# Side-chain swaps in a minibinder against a Bacteroidota LTD domain-containing protein

How does a small, highly charged protein grip a surface that mixes greasy side chains, acidic groups and exposed backbone? Nonpolar groups gain from being covered, while polar ones need partners to replace the water they lose. This site, on an LTD domain-containing protein from Bacteroidota, presents both kinds across loops, strands and a helix.

The target sequence is: MKNKIIVLLLAITGFAFNSCVQDDLYDGPAIIQKVTATPAAPSSIEPVKITAEVTDLRQVTEVTLKYKESTATTFTSVAMVLGTNNLYTGQIPPFVLTTKIQYYIEAKNINSFTTTYPDKAPDKLSTYTVGASSLVSLYINEVFSDGTKDATNPDWVEIYNASDVAVDLGGYGFYDDGIKNSGGTKPKRIIKPGTMVASKGYIVLNTEYTNGEVDFGLSTSGDAVYLDNPNGALVTSLDFLTINLAGKKSYGHKPNATGPLTIFDTPTKGASNN

The starting minibinder, 63 residues long, is: DDDDDDVELLDTKSARDKDGKKYTLRIYRLRSSDGDPDDDEILYLLYDEDGNVKYYDRRKERR

Backbone model:
Amino acid sequence: MKNKIIVLLLAITGFAFNSCVQDDLYDGPAIIQKVTATPAAPSSIEPVKITAEVTDLRQVTEVTLKYKESTATTFTSVAMVLGTNNLYTGQIPPFVLTTKIQYYIEAKNINSFTTTYPDKAPDKLSTYTVGASSLVSLYINEVFSDGTKDATNPDWVEIYNASDVAVDLGGYGFYDDGIKNSGGTKPKRIIKPGTMVASKGYIVLNTEYTNGEVDFGLSTSGDAVYLDNPNGALVTSLDFLTINLAGKKSYGHKPNATGPLTIFDTPTKGASNN
Amino acid sequence: DDDDDDVELLDTKSARDKDGKKYTLRIYRLRSSDGDPDDDEILYLLYDEDGNVKYYDRRKERR
């Protein structure tokens, strides 16, 4: 082996073998480097951003992120998107606590070679385990259930993002006590992708009347509201089953996030309850 | 010896062609004789399953 390598390297550095391969239509496979997962230890409400540098001697044609729960038998494939500096990006959605995720990257070039990271995937896989939501913290911060029966002043729910990162609520399940107790016969509202909540910011979701697609209303004499992540795990809730909000009152945390629940004679819609 | 010191194995990777045939890519650094790392070259050797070199390329090291 060593002698073959030395002889070949000497031939390449100074002799005619260069002319034999100089115009070859084939080049080597793509090179996958600098693979990162962000965050490295995701919570149950954080997606994981996978980045990789992928280069080729001619042209990269496809880069695919493949992931699964460790207990699953098949991978989910996501086409990775090229950014600057040959960096490709893909996302793995949030999963419930303690889920172990396995993933790999597959790259294909113009000559139809494939290669993977880790090398020899899927026999070798990258992995992480879903932990507690220490980096992402969402709260149902205030509810208003004494709205009109039209779009003029609908019922609403305020969500507070107490974390240091913006959160996309896309794919989150949003529902009331009536839906929760339906035994699965009433659909949860699925929040539209791109519904962003800034770090330390608020978003208001209308419940009773939204563009003529009213999924559920809130009972003025008592209800509860729930938010699930895209995998169906409960993220946050607010119980007001015994609280009557007649008189255009609202109910929420004061201070924000974890303070005692308080009746507000004047709602603080889309703003701090402090 | 000195020739072995001028050649460094950087990486070994598996690859497959469109028909599923297995290849081994070895990537070496060829250190320049002048000692300037900007003059180093990267050698790519693609081996088939029988150990034959099917492709090679030499490039100046990327900045």

Every structure and every change in binding described here is a computational prediction, unconfirmed by measurement. Each variant is compared with the parent sequence, meaning the best design so far, and all swaps are in the binder.

1. Does Y23T+D57Y enhance binding? On the binder's second strand, Y23 packs against target F113, while D57, on the fourth, only grazes target L57. Yes, predicted binding improves greatly, and this variant becomes the parent sequence. T23 hardly reaches F113, but Y57 lies against target L25, Y26 and L57. The binder shifts, bringing its Y44 onto target Y26. An aromatic ring plausibly suits this nonpolar patch better than a carboxylate, though neither swap is tested alone.

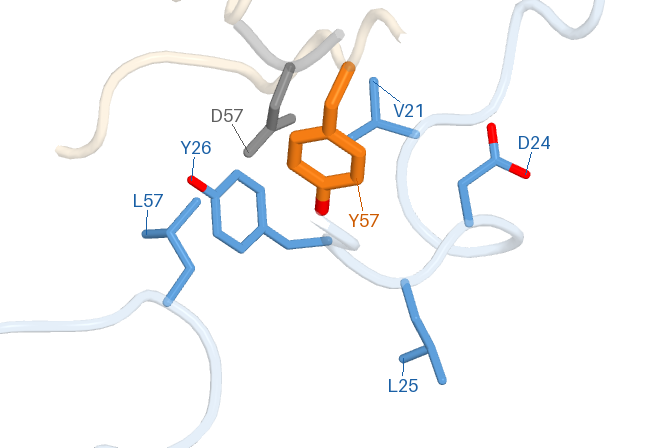
D57Y is shown near target V21, D24, L25, Y26 and L57, with the old side chain gray, the new one orange and target residues blue. Here and below, any dashes link polar atoms that lie close in one sampled model; the discussion ignores those that don't recur across predictions.

2. Which direction does affinity move with S14I+L46Y? Binder S14, on the first strand, hydrogen-bonds to target D119, and L46, on the third, rests against target P29 and F113. Sharply downward, by prediction, so the parent sequence stays. No reliable bound arrangement emerges. Isoleucine lacks serine's hydroxyl, and tyrosine may crowd the leucine's space, so either could be responsible.

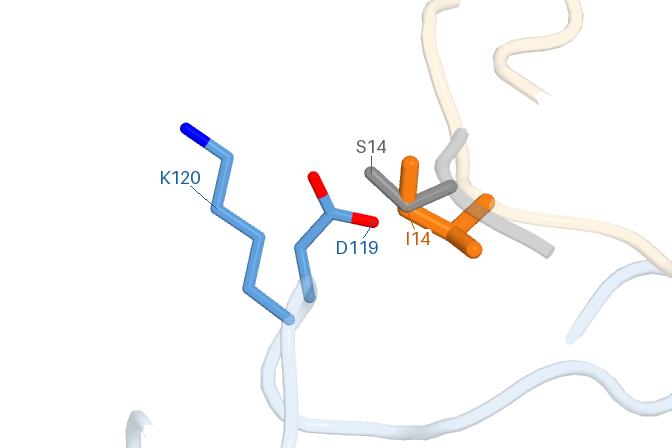
S14I is shown near target D119 and K120, with the variant laid onto the earlier design's pose.

3. What is the net effect of R16Y+D17Y? On the first strand, binder R16 pairs backbone to backbone with target T114, and D17 lies against target F113. A large predicted loss, and the pair is dropped. The binder has no dependable placement. Adjacent bulky rings might disturb the pairing of the strands, but their effects cannot be separated.

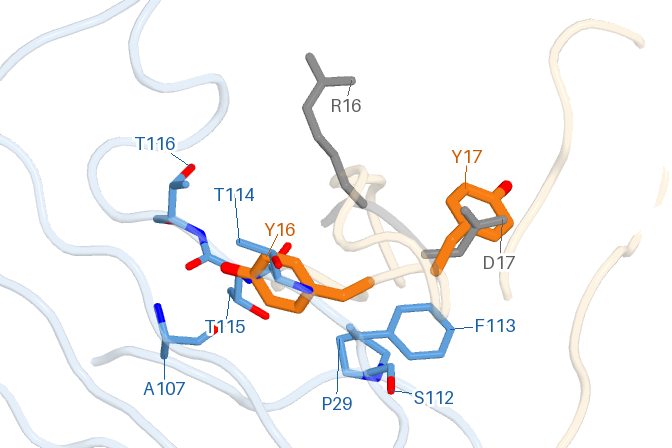
R16Y+D17Y is overlaid on the earlier design's pose, near target P29 and S112 through T116.

4. What happens to binding when the binder carries R16K+R59F? R16 makes that backbone link to target T114, and R59, on the fourth strand, leans on target L57. Binding probably stays level in the model, and neither swap is kept. K16 preserves the link and F59 still covers L57, although binder Y57 loses target L25. Lysine offers the same backbone groups as arginine, and a ring can apparently stand in for arginine's hydrocarbon stem.

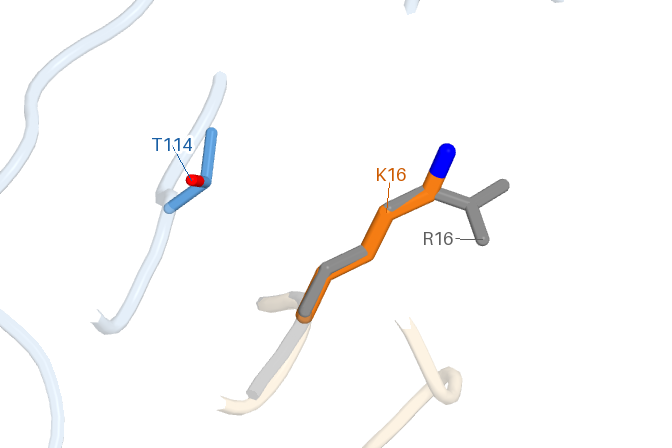
R16K is shown beside target T114.

5. Does A15F make this a weaker binder? The methyl group of binder A15, on the first strand, sits against target P29. Yes, far weaker by prediction, and the swap is rejected. No trustworthy complex is found. Alanine lies right beside the backbone pairing, where a phenyl ring probably has too little room and would hold the strands apart.

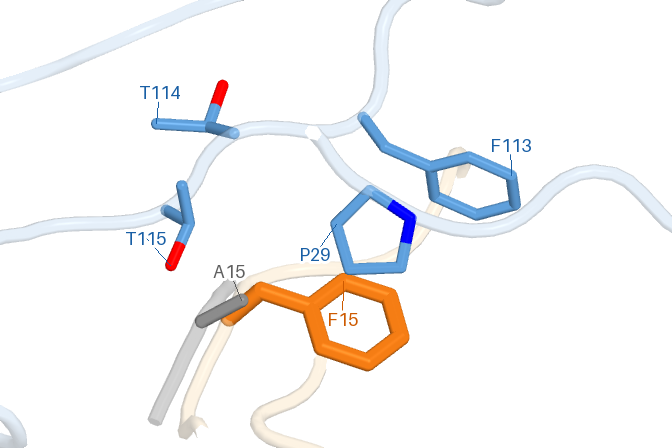
A15F is shown with target P29, F113, T114 and T115.

6. Does D2L enhance binding? D2, in the binder's opening helix, has no lasting contact with the target. No, predicted binding is essentially unaltered, and the parent sequence stands. L2 does reach target L9, but a nonpolar contact so near the end of the chain may be too mobile to count for much.

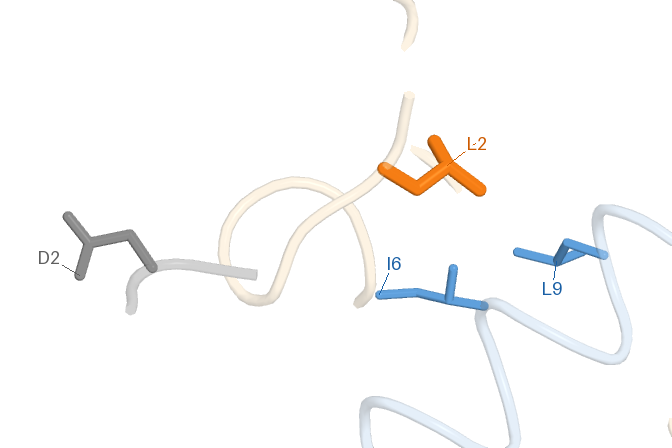
D2L is shown near target I6 and L9, with the old binder laid onto the new pose.

7. Which way does affinity move with D11S+A15H? Both sit on the binder's first strand, D11 brushing target I31 and Q33, and A15 meeting target P29. Steeply downward in the prediction, so both are discarded. The binder again lacks a credible placement. Since phenylalanine alone has this effect at position 15, the histidine ring is the likelier cause, though D11S is not cleared.

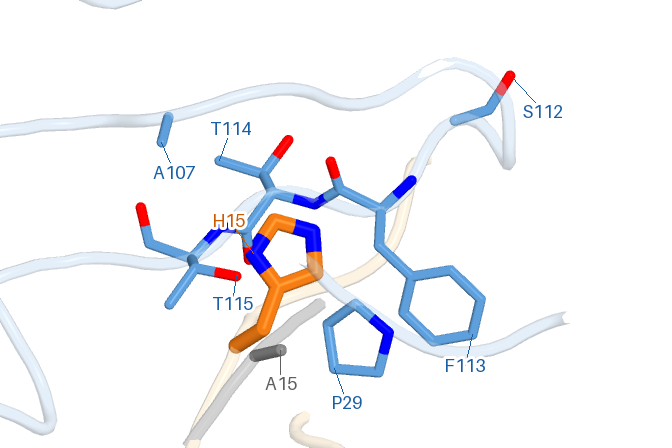
A15H is overlaid on the earlier design's pose, near target P29 and S112 through T115.

8. What is the net effect of D4S+Y56K? Binder D4, in the helix, forms a salt bridge with target K4, and Y56, on the fourth strand, packs against target L10. No net effect is predicted, and the parent sequence remains. S4 loses the bridge, while K56 hydrogen-bonds to the backbone of target A11. The old contacts may be worth little, or the gain may offset the losses.

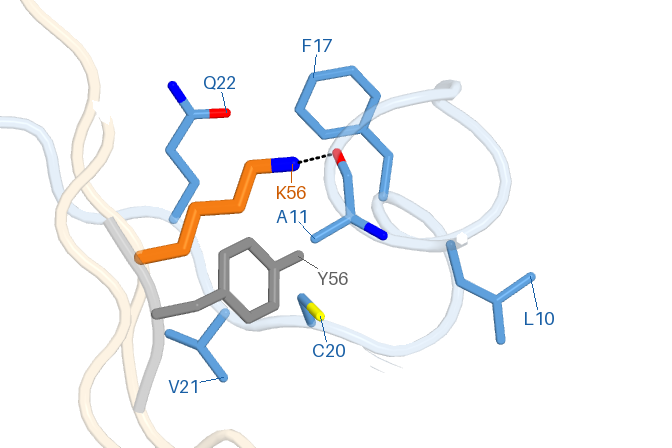
Y56K is shown among target L10, A11, F17, C20, V21 and Q22.

9. What happens to binding with K18R? K18, in a binder loop, just touches target S112. Predicted binding stays about level, so lysine is retained. R18 gains a salt bridge to target D27 and a hydrogen bond to the backbone of target N111. Such bonds must compete with water, which may cancel their benefit.

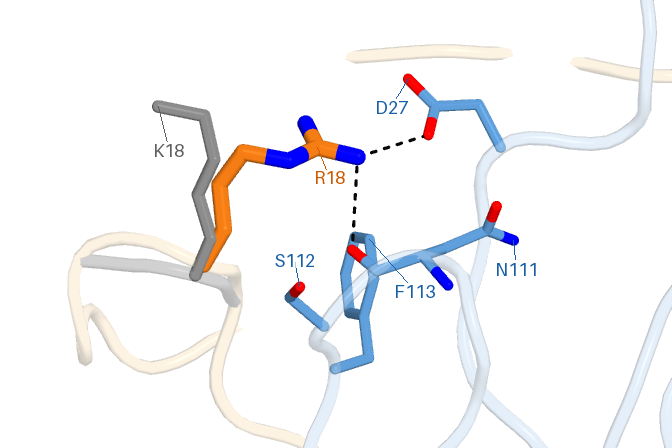
K18R is shown with target D27, N111, S112 and F113.

10. Does Y44I weaken the binder? Y44, on the binder's third strand, lies against target Y26 and L57. Yes, modelled binding is much weaker, and tyrosine stays. I44 keeps Y26 but misses L57, and the binder shifts. Its Y57 leaves target L25, its R59 leaves target L57, and its Y55 loses a hydrogen bond to the backbone of target D27. A shorter, branched side chain seems unable to span the patch and steady its neighbours.

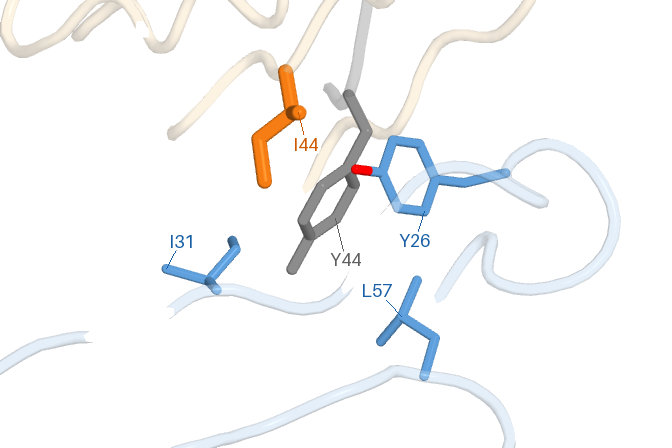
Y44I is shown with target Y26, I31 and L57.

11. Does Y44W enhance binding? The swap replaces the same tyrosine, which bridges target Y26 and L57. No, predicted binding is about the same, and the swap is not adopted. W44 holds both partners and adds target I31. The binder's first strand gains contacts, but its Y55 and Y57 lose their links to target D27 and L25, respectively. A broad aromatic face appears to serve here, with extra size merely trading contacts.

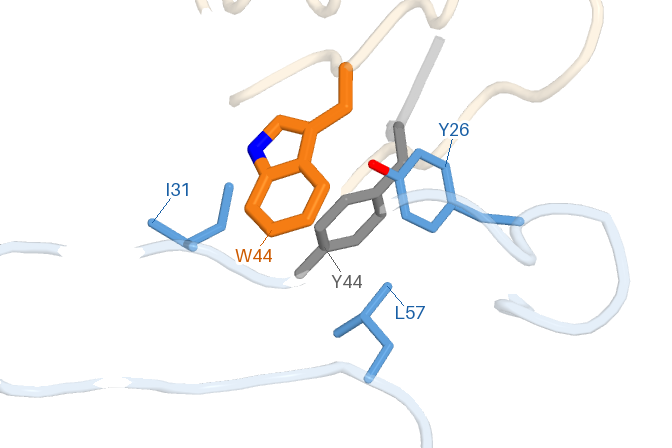
Y44W is shown with target Y26, I31 and L57.

12. Which direction does affinity move with Y55H? Binder Y55, on the fourth strand, packs on target D27 and hydrogen-bonds to the backbone of target L25 and D27. Upward, a clear predicted gain, making this the new parent sequence. H55 gives up the L25 bond, keeps its hold on D27 and adds packing against target Y26. Binder S14 and A15 also engage target T115. The smaller polar ring may fit this loop more closely, letting the first strand settle too.

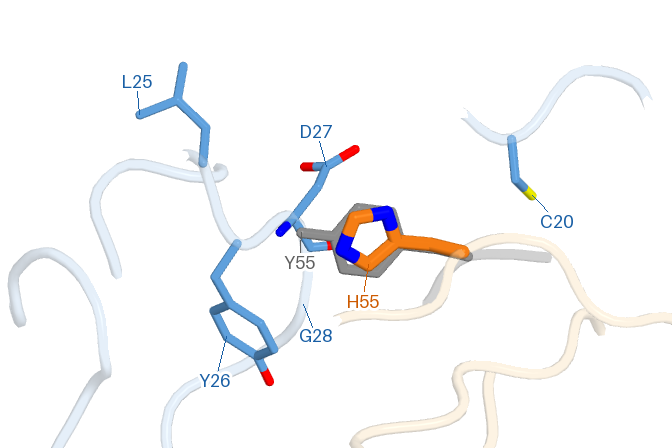
Y55H is shown with target C20, L25, Y26, D27 and G28.

13. What is the net effect of R16K+Y56H? Binder R16 pairs with target T114, while Y56 now packs on target F15 and hydrogen-bonds to the backbone of target F15 and A16. No appreciable effect is predicted, and the pair is set aside. K16 again preserves the pairing. H56 only skims F15, and binder R59 slips off target L57, which suggests that these contacts contribute little.

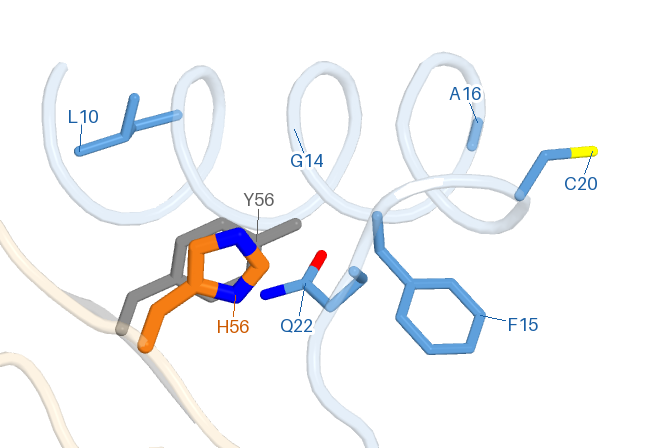
Y56H is shown near target L10, G14, F15, A16, C20 and Q22.

14. What happens to binding with Y28E+R59Y? Binder Y28, on the second strand, touches V7 in the target's helix, and R59 rests on target L57. Binding probably stays level, the model says, and the parent sequence holds. E28 finds no stable partner, while Y59 keeps L57. Unless the swaps offset each other, the ring at position 28 seems dispensable.

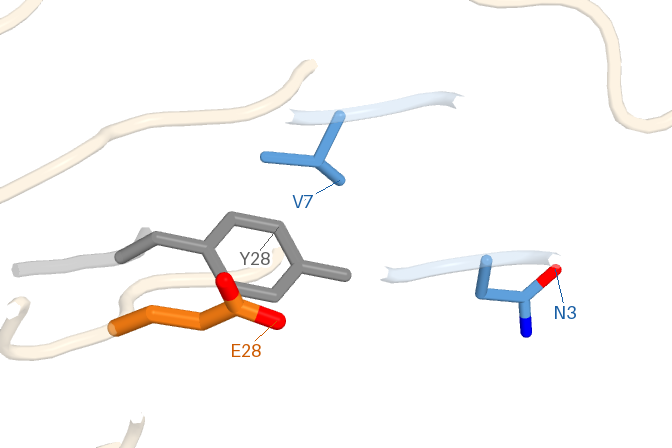
Y28E is shown near target N3 and V7.

15. Does L45V make this a weaker binder? L45, on the binder's third strand, makes glancing contact with target V7 and L10. No, predicted binding is about unchanged, and leucine remains. The shorter valine has no persistent target contact, but there was probably little to lose.

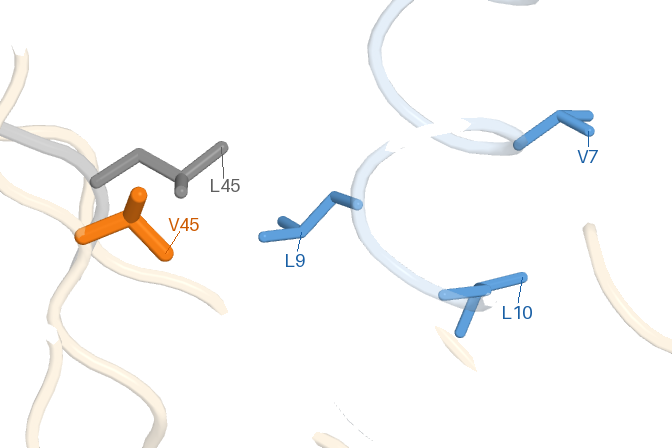
L45V is shown near target V7, L9 and L10.

16. Does Y56H by itself enhance binding? Binder Y56 lies on target F15 and bonds to the backbone there and at target A16. No, computed binding is much the same, and the swap is not carried forward. H56 now packs on target L10, and binder R59 again loses target L57. Position 56 changes partners readily, suggesting a loosely organized part of the interface.

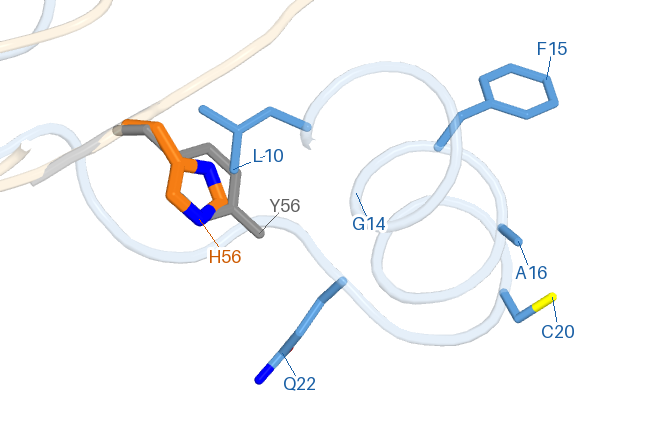
Y56H is shown with target L10, G14, F15, A16, C20 and Q22.

17. Which way does affinity move with L46P? Binder L46, on the third strand, packs against target F113. Far downward, by prediction, and the swap is rejected. P46 touches target D27 instead. Binder Y44 loses target Y26 and H55 loses its bond to D27, and new contacts elsewhere do not compensate. Proline has no backbone NH and fits strands poorly, so it probably distorts the sheet as well as uncovering F113.

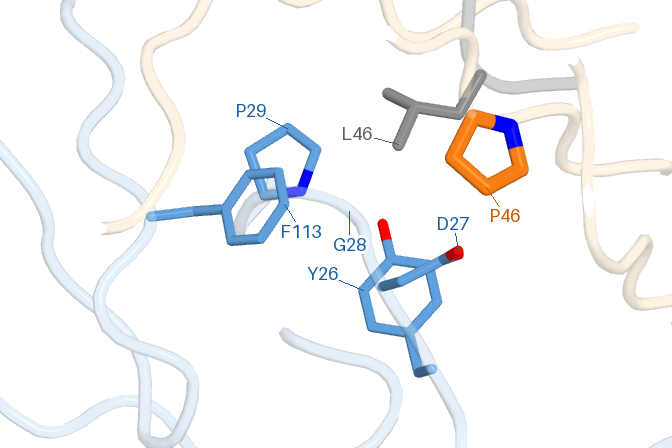
L46P is shown with target Y26 through P29 and F113.

18. What is the net effect of R59E? Binder R59 leans on target L57 from the fourth strand. No net effect is predicted, so arginine stays. E59 scarcely touches L57. Tolerance of a charge reversal, following the aromatic swaps here, suggests that neither this charge nor this contact matters much.

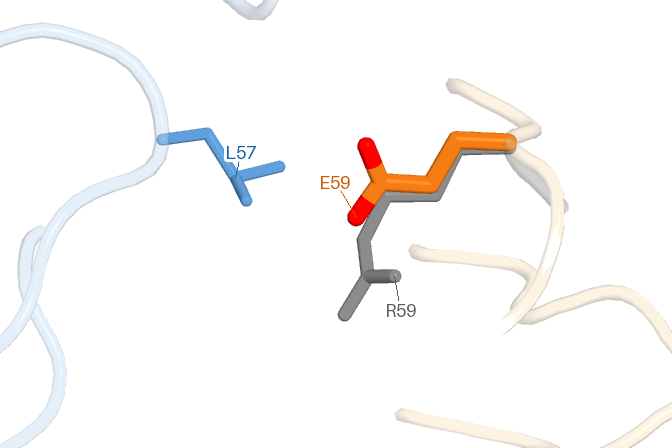
R59E is shown beside target L57.

The best design overall is variant 12, which carries Y23T+D57Y+Y55H. It is predicted to bind far better than the start, with a confidently modelled interface.

Its sequence is: DDDDDDVELLDTKSARDKDGKKTTLRIYRLRSSDGDPDDDEILYLLYDEDGNVKHYYRRKERR

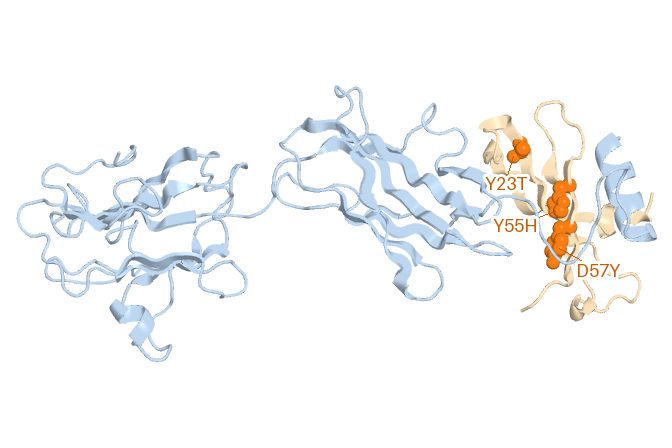
The whole final complex is shown with the target pale blue, the binder pale orange and the side chains that differ from the start as orange spheres.

So what does this target want? The predictions favor a first strand that lies close against it, with binder R16 pairing to the backbone of target T114, S14 bonding to target T115 and D119, and a small residue at 15 against target P29. Lysine also serves at 16. Leucine at binder position 46 covers target F113, alongside D17 and T23.

They also favor rings around target L25, Y26, D27 and L57: tyrosine or tryptophan at binder position 44, histidine at 55 for packing and a backbone hydrogen bond, and probably tyrosine at 57, whose benefit is seen only together with Y23T.

The predictions argue against a ring at binder position 15, isoleucine at 44 and proline at 46, and against the pairs S14I+L46Y and R16Y+D17Y. Binder positions 2, 4, 18, 28, 45, 56 and 59 tolerate the swaps tried, and new contacts there bring no predicted gain.